# Editing a nanobody against canine interleukin-4

A tyrosine near the C-terminus of canine interleukin-4, the second of an adjacent pair, offered a broad aromatic surface within a largely helical site rich in charged residues. A nanobody was edited against this site, each candidate being made from and compared with the best design so far, called the template. All structures and outcomes were computed, and none was confirmed by experiment.

Target sequence: HNFNITIKEIIKMLNILTARNDSCMELTVKDVFTAPKNTSDKEIFCRAATVLRQIYTHNCSNRYLRGLYRNLSSMANKTCSMNEIKKSTLKDFLERLKVIMQKKYYRH

Starting binder sequence: EVQLVESGGGLVQPGRSLTLSCAASGFTSIILEMGWYRQAPGKQRELVAAILGRDTEYADSVKGRFTISRDNAKNSIYLQMNSLRPEDTALYYCAANSASDARQYWGQGTQVTVSS

This is the structural model for those sequences.
């Protein structure tokens, strides 16, 4: 019901986060988006939220990361599988997530 | 190959207006979101305004004063900046995302200086 509004908020938070020169952006994360193409939207949101949850343990929490997590979680499956495929910096991961979200918004 | 070229920056007095332009060239796929960012000395680069399709987003500090627009025929975006304040002084960057890769493209920036 509020899919487009939530995607718009996610993109805004990603724009803010990826524009910053924050040392937390250099943290290594699992890049779950270099993986196979048959992943549902709800699975994508769940995997992204799981990545962000792990970052909280590194003292990198801020209002934009928390907001991003909440928005992703609201659209996610309750559970998802996390297949390790490739590691990236948090910045590179967020940049990939941004383009994925832009594509979803653009198609609607 | 891919280029984003900003123009329209300058020195203006508080309360005055300025229009920034950004022309995109060299993209081989659909350009998704385009936007304006700014960075003042000693501060983090921040989002000013973004446009995706017909939808726009603005930083709270510029809402009601700045307007982003897009001309798809020219692959260009514009930022109309009204009621300029000294706090708007910054290097303004154009940015764009392409559907074909995760890379965000950036221009070299255009300086806006607001001082009396």
């Amino acid at each position: 019901h509020n899919f487009n509004i939530t995607i718009k908020e996610i993109i805004k938070m990603l724009n803010i986060l990826t524009a910053r020169n924050d040392s937390c952006m250099e943290l290594t994360v699992k890049d779950v988006f270099t993986a196979p193409k048959n992943t549902s939207d709800k699975e994508i949101f769940c995997r992204a939220a799981t990545v962000l949850r792990q970052i909280y343990t590194h003292n990198c929490s801020n209002r934009y990361l928390r907001g991003l997590y909440r928005n992703l979680s609201s659209m996610a499956n309750k559970t998802c599988s996390m297949n390790e495929i490739k590691k990236s910096t948090l910045k590179d991961f967020l940049e990939r997530l941004k383009v994925i979200m832009q594509k979803k918004y653009y198609r609607h | 190959e891919v280029q984003l070229v900003e123009s329209g920056g300058g020195l203006v007095q508080p309360g005055r207006s300025l229009t920034l332009s950004c022309a995109a060239s060299g993209f081989t796929s659909i350009i998704l979101e385009m936007g304006w960012y700014r960075q003042a000395p000693g501060k983090q680069r921040e989002l000013v305004a973004a446009i995706l399709g017909r939808d726009t987003e603005y930083a709270d500090s510029v809402k009601g004063r700045f307007t982003i627009s897009r001309d798809n025929a020219k692959n260009s975006i514009y930022l109309q900046m009204n009621s300029l304040r000294p706090e708007d002084t910054a290097l303004y960057y154009c940015a764009a995302n392409s559907a074909s890769d995760a890379r965000q493209y950036w221009g070299q920036g255009t300086q806006v200086t607001v001082s009396s």

Residues are numbered sequentially along each chain, without antibody numbering. All edits were made in the binder.

## Candidate 1: p.Ala102Arg

With p.Ala102Arg in CDR3, predicted binding went up. Alanine had rested against target Arg96, and arginine kept that contact despite bringing two positive charges together. Its longer side chain may have offered more packing surface, but the contacts did not clearly explain the gain. This candidate became the template.

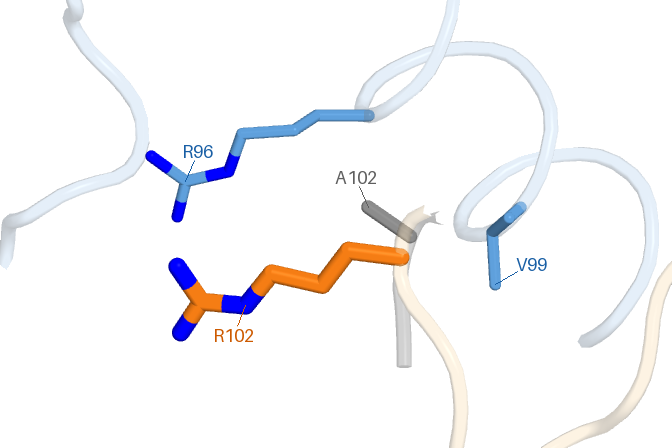
The p.Ala102Arg edit near target Arg96 and Val99, with the old side chain gray, the new one orange and target residues blue. Dashes in these pictures mark polar contacts in a single prediction; some don't hold up in repeat predictions, and the text doesn't count them.

## Candidate 2: p.Ala99Asp

The CDR3 edit p.Ala99Asp made the modelled hold far looser. The backbone of alanine had hydrogen-bonded to target Lys103, whereas the edited binder could not be placed reliably, leaving the cause unknown. Alanine stayed.

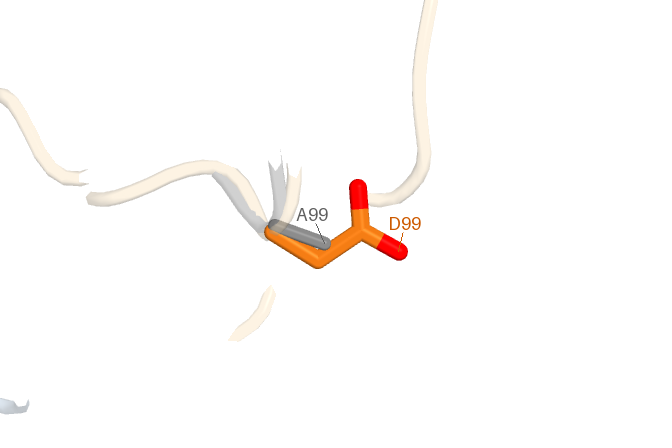
The p.Ala99Asp edit, with the old binder laid onto the new pose and no target residue close enough to draw.

## Candidate 3: p.Glu33Asn

With p.Glu33Asn in CDR1, the binder was expected to bind far worse. Glutamate had hydrogen-bonded to target Asn15 and Gln102, while the shorter, neutral asparagine kept the first bond and only packed against Gln102. Binder Glu57 also lost its salt bridge to target Lys12, so the harm may have extended beyond the edited position. The edit was discarded.

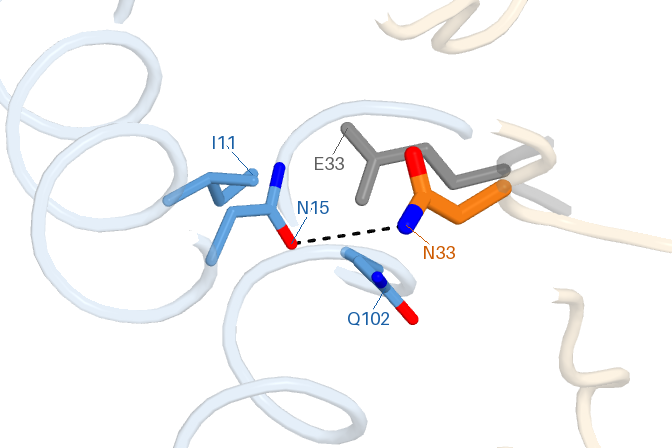
The p.Glu33Asn edit with target Ile11, Asn15 and Gln102.

## Candidate 4: p.Leu52Tyr

The CDR2 variant p.Leu52Tyr was dropped for much weaker predicted binding. Leucine had lain against target Gln102 and Tyr105; tyrosine met Lys8, Ile11 and Tyr105. Binder Tyr37 lost its hydrogen bond to target Asn15, suggesting that accommodating the ring disturbed the wider interface.

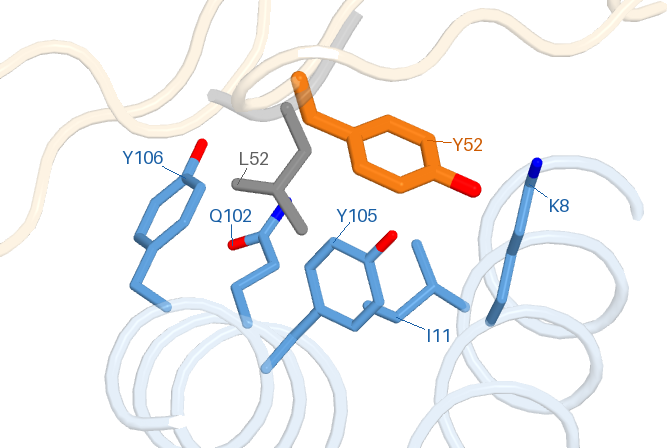
The p.Leu52Tyr edit among target Lys8, Ile11, Gln102, Tyr105 and Tyr106.

## Candidate 5: p.Glu33Gln

The model estimated that p.Glu33Gln left binding about the same. Glutamine, with glutamate's length but no charge, preserved the hydrogen bonds to target Asn15 and Gln102. The charge therefore seemed dispensable, although the template kept glutamate.

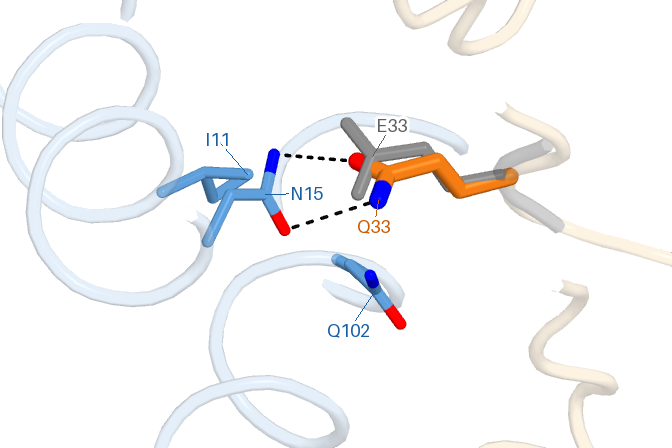
The p.Glu33Gln edit with target Ile11, Asn15 and Gln102.

## Candidate 6: p.Ile30Val

With p.Ile30Val in CDR1, predicted binding stayed put. Isoleucine had packed against target Tyr106, which valine, one carbon smaller, only grazed. That packing apparently contributed little, and the edit was not kept.

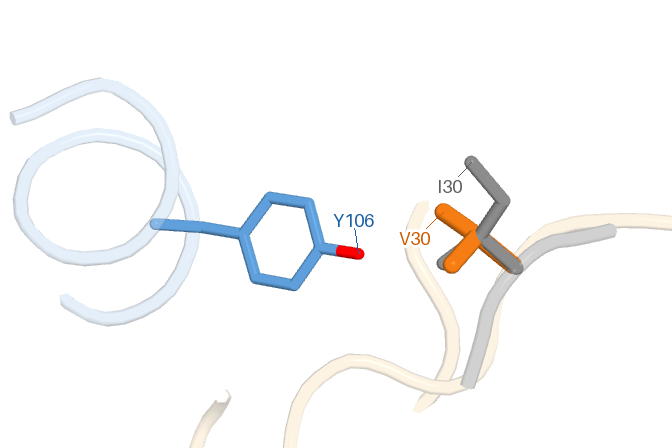
The p.Ile30Val edit beside target Tyr106.

## Candidate 7: p.Leu32Tyr

The CDR1 edit p.Leu32Tyr greatly loosened the computed hold. Tyrosine retained leucine's contacts with target Gln102 and Tyr106 and also reached Lys103, but that lysine lost its hydrogen bond to the backbone of binder Ala99. The larger ring may have crowded this region, and leucine was retained.

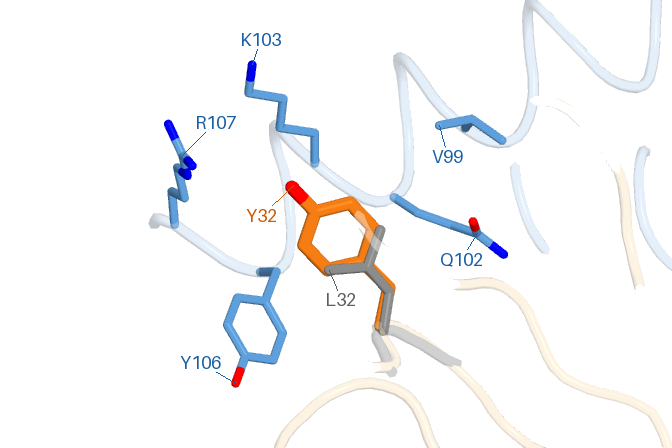
The p.Leu32Tyr edit with target Val99, Gln102, Lys103, Tyr106 and Arg107.

## Candidate 8: p.Leu52Phe

With p.Leu52Phe in place, the binder was predicted to bind far worse. Phenylalanine packed against target Tyr105 and Tyr106 but gave up leucine's contact with Gln102. Both aromatic replacements also cost binder Asn97 its packing against that glutamine, implicating ring bulk more than tyrosine's hydroxyl. The template was unchanged.

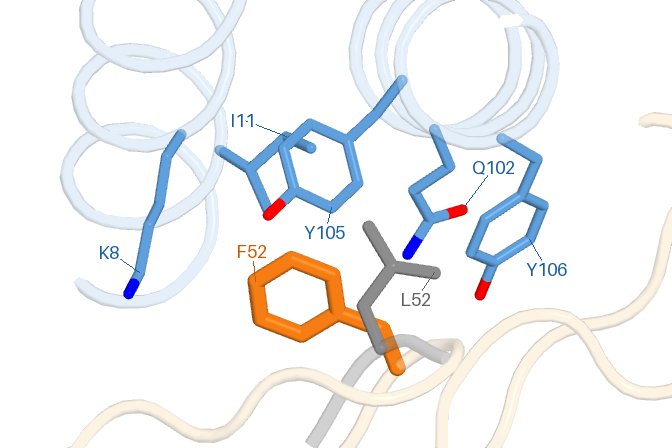
The p.Leu52Phe edit among target Lys8, Ile11, Gln102, Tyr105 and Tyr106.

## Candidate 9: p.Arg102His

The p.Arg102His variant was rejected, its predicted binding being far weaker. Arginine had lain against target Arg96, but the shorter, ring-shaped histidine yielded no dependable model of the complex from which to explain the loss.

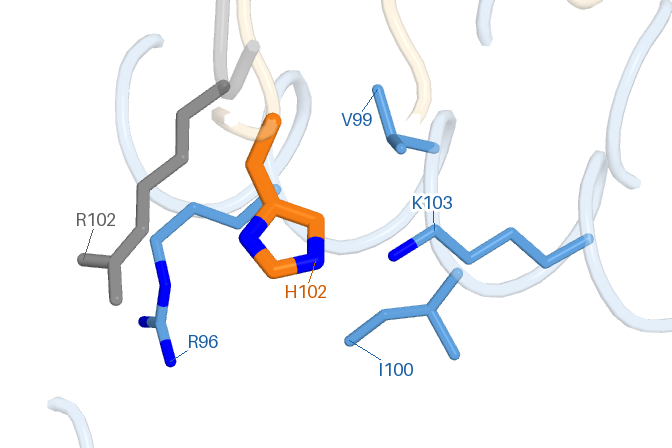
The p.Arg102His edit with target Arg96, Val99, Ile100 and Lys103.

## Candidate 10: p.Leu52Val

The model estimated that p.Leu52Val sharply diminished binding. The binder's position became uncertain, so new contacts could not be read. Valine is shorter and branches nearer the backbone, and perhaps could not span target Gln102 and Tyr105. Leucine stayed, its shape apparently fitting better than either larger or smaller side chains.

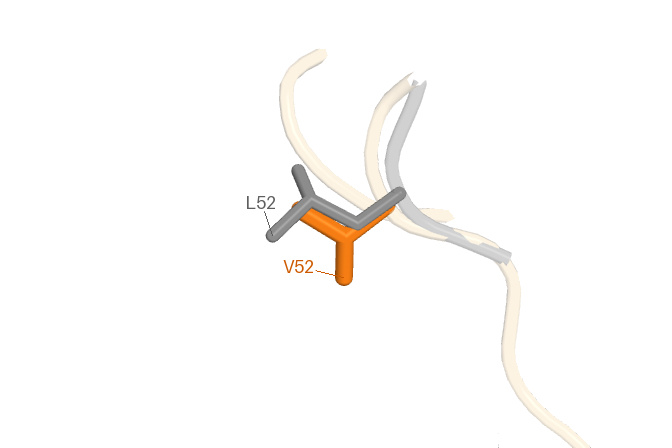
The p.Leu52Val edit, with the old binder overlaid on the new pose and no target residue within drawing range.

## Candidate 11: p.Glu57Gln

With p.Glu57Gln in CDR2, predicted binding rose. Glutamate had formed salt bridges with target Lys8 and Lys12. Glutamine instead packed against Lys12 and hydrogen-bonded to its backbone and to target Asn15, while binder Tyr37 lost its bond to that asparagine. An amide can donate as well as accept hydrogen bonds, which may have suited this helix better than charge pairing. The edit joined binder Arg102 in the template.

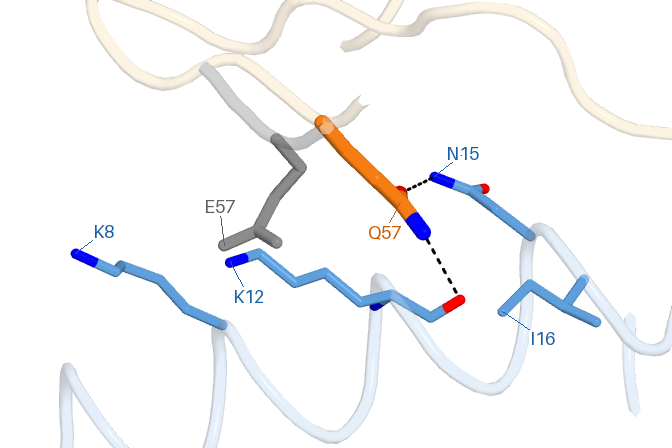
The p.Glu57Gln edit with target Lys8, Lys12, Asn15 and Ile16.

## Candidate 12: p.Ala99Asp

On this template, p.Ala99Asp made the modelled hold neither tighter nor looser. Aspartate kept the backbone bond to target Lys103, packed against it and added a salt bridge to target Arg107, without net benefit. It was not adopted, but the contrast with candidate 2 suggested that an edit's effect could depend on the surrounding sequence.

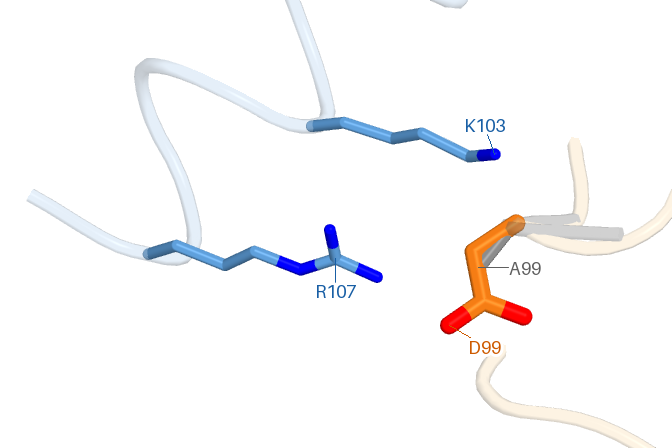
The p.Ala99Asp edit with target Lys103 and Arg107.

## Candidate 13: p.Gln104Arg

With p.Gln104Arg in CDR3, the binder was expected to bind about as well as before. A hydrogen bond to target Lys98 gave way to a close approach of like charges. New contacts, including a backbone bond from binder Gly53 to target Tyr106, may have compensated. Glutamine remained.

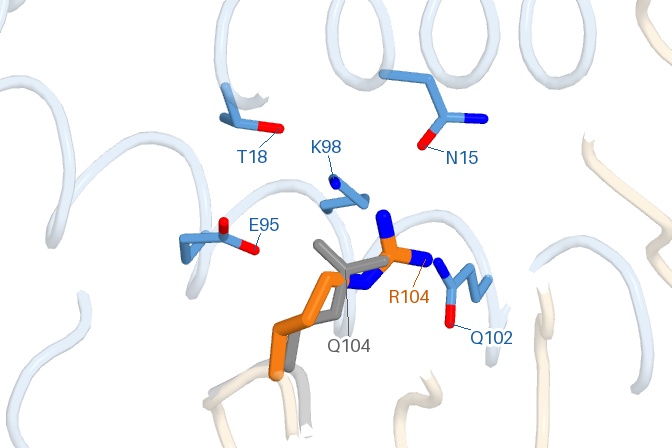
The p.Gln104Arg edit with target Asn15, Thr18, Glu95, Lys98 and Gln102.

## Candidate 14: p.Ile30Arg

The p.Ile30Arg variant was kept as the new template for slightly better predicted binding. Arginine packed against target Tyr106 as isoleucine had, and binder Gly53 gained a backbone hydrogen bond to the same residue. Arginine's flat, cationic end often pairs well with aromatic rings, a possible source of the small gain.

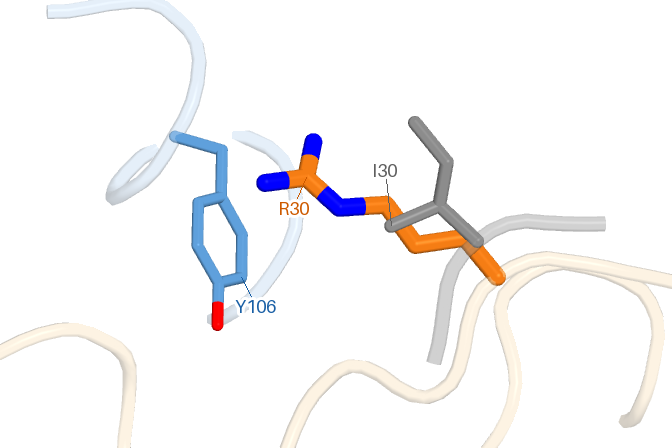
The p.Ile30Arg edit beside target Tyr106.

## Candidate 15: p.Asp101Met

The model estimated that p.Asp101Met in CDR3 hardly changed binding. Both side chains merely brushed target Val99, so exchanging charge for hydrophobic surface probably had little to act on. Aspartate was retained.

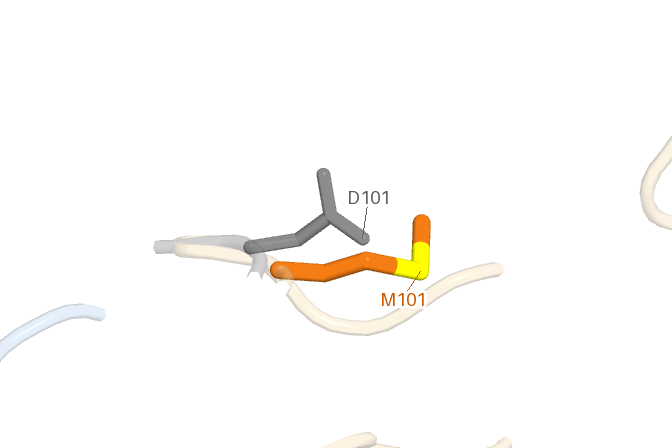
The p.Asp101Met edit, with no target residue near enough to draw.

## Candidate 16: p.Glu33Ser

With p.Glu33Ser, predicted binding held steady. Serine lost the hydrogen bonds to target Asn15 and Gln102, while binder Gln44 gained possibly offsetting contacts with target Asp22. Shortening or a lost bond alone therefore seemed insufficient to explain the earlier asparagine result, although the templates differed. Glutamate stayed.

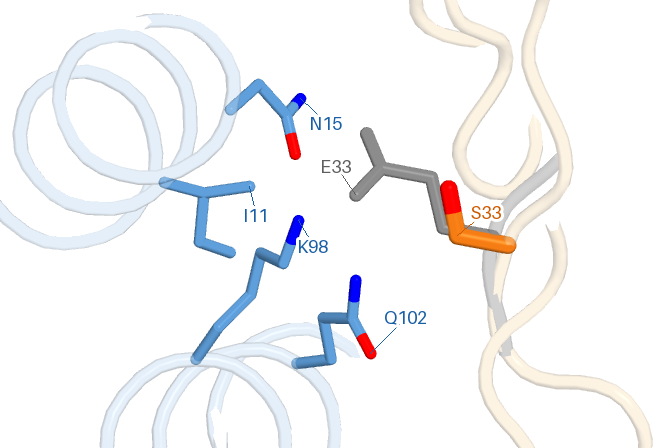
The p.Glu33Ser edit with target Ile11, Asn15, Lys98 and Gln102.

## Candidate 17: p.Arg30Ser

The edit p.Arg30Ser left the computed hold much as it was. Arginine had leaned on target Tyr106, whereas serine made no consistent contact, again suggesting a minor role for this position. The template kept arginine.

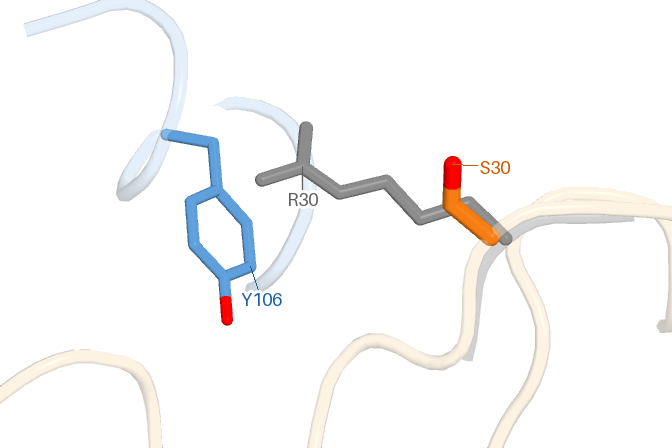
The p.Arg30Ser edit with target Tyr106.

## Candidate 18: p.Arg102Ala

With the reversion p.Arg102Ala, the binder was predicted to bind about equally well. Alanine still touched target Arg96, without the opposing positive charge. Arginine was retained, but its early advantage was no longer evident, for reasons the contacts did not reveal.

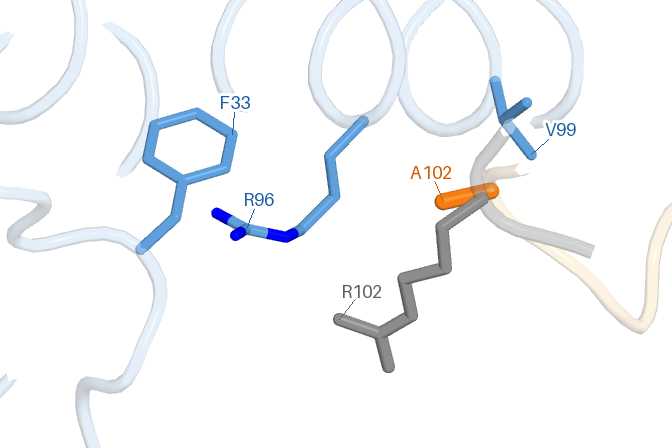
The p.Arg102Ala edit with target Phe33, Arg96 and Val99.

## Candidate 19: p.Gln104Ala

The p.Gln104Ala variant was adopted for slightly stronger predicted binding. Alanine surrendered the hydrogen bond to target Lys98 and scarcely reached target Glu95, but binder Arg103 now packed against that glutamate. The smaller side chain may have let the loop settle more favorably.

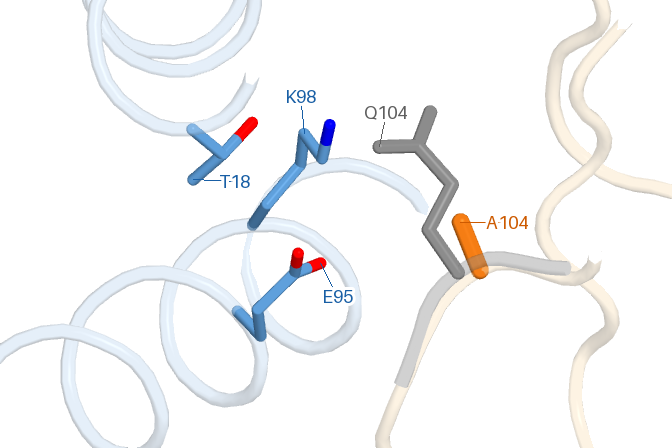
The p.Gln104Ala edit with target Thr18, Glu95 and Lys98.

## The final design and the target's preferences

Candidate 19 was the best overall, combining p.Ile30Arg, p.Glu57Gln, p.Ala102Arg and p.Gln104Ala. Its interface was modelled confidently, and its predicted binding far exceeded that of the starting design.

Final binder sequence: EVQLVESGGGLVQPGRSLTLSCAASGFTSRILEMGWYRQAPGKQRELVAAILGRDTQYADSVKGRFTISRDNAKNSIYLQMNSLRPEDTALYYCAANSASDRRAYWGQGTQVTVSS

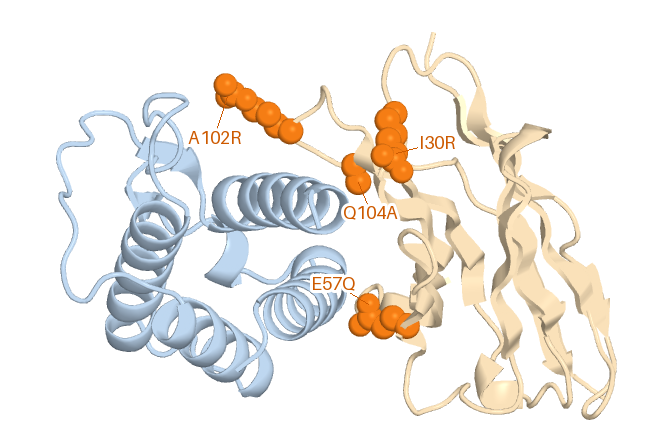
The final complex, with the target pale blue, the binder pale orange and side chains differing from the start as orange spheres.

The predictions favored leucines at binder positions 32 and 52, which appeared to carry the interface around target Gln102, Tyr105 and Tyr106. At binder position 57 they preferred a neutral amide to an acid, facing target Lys12 and Asn15. Arginine at binder position 30 and alanine at 104 helped slightly, while arginine at 102 helped initially but later appeared replaceable by alanine. Salt bridges from binder Asp55 and Arg103 to target Lys8 and Asp92, respectively, were also modelled, but neither position was edited.

The predictions argued against aromatic rings or valine at binder position 52, tyrosine at 32, histidine at 102 and asparagine at 33, where glutamine and serine were tolerated. Aspartate at binder position 99 was at best neutral. Overall, they favored a close fit around the target's paired tyrosines over simply adding bulk or salt bridges.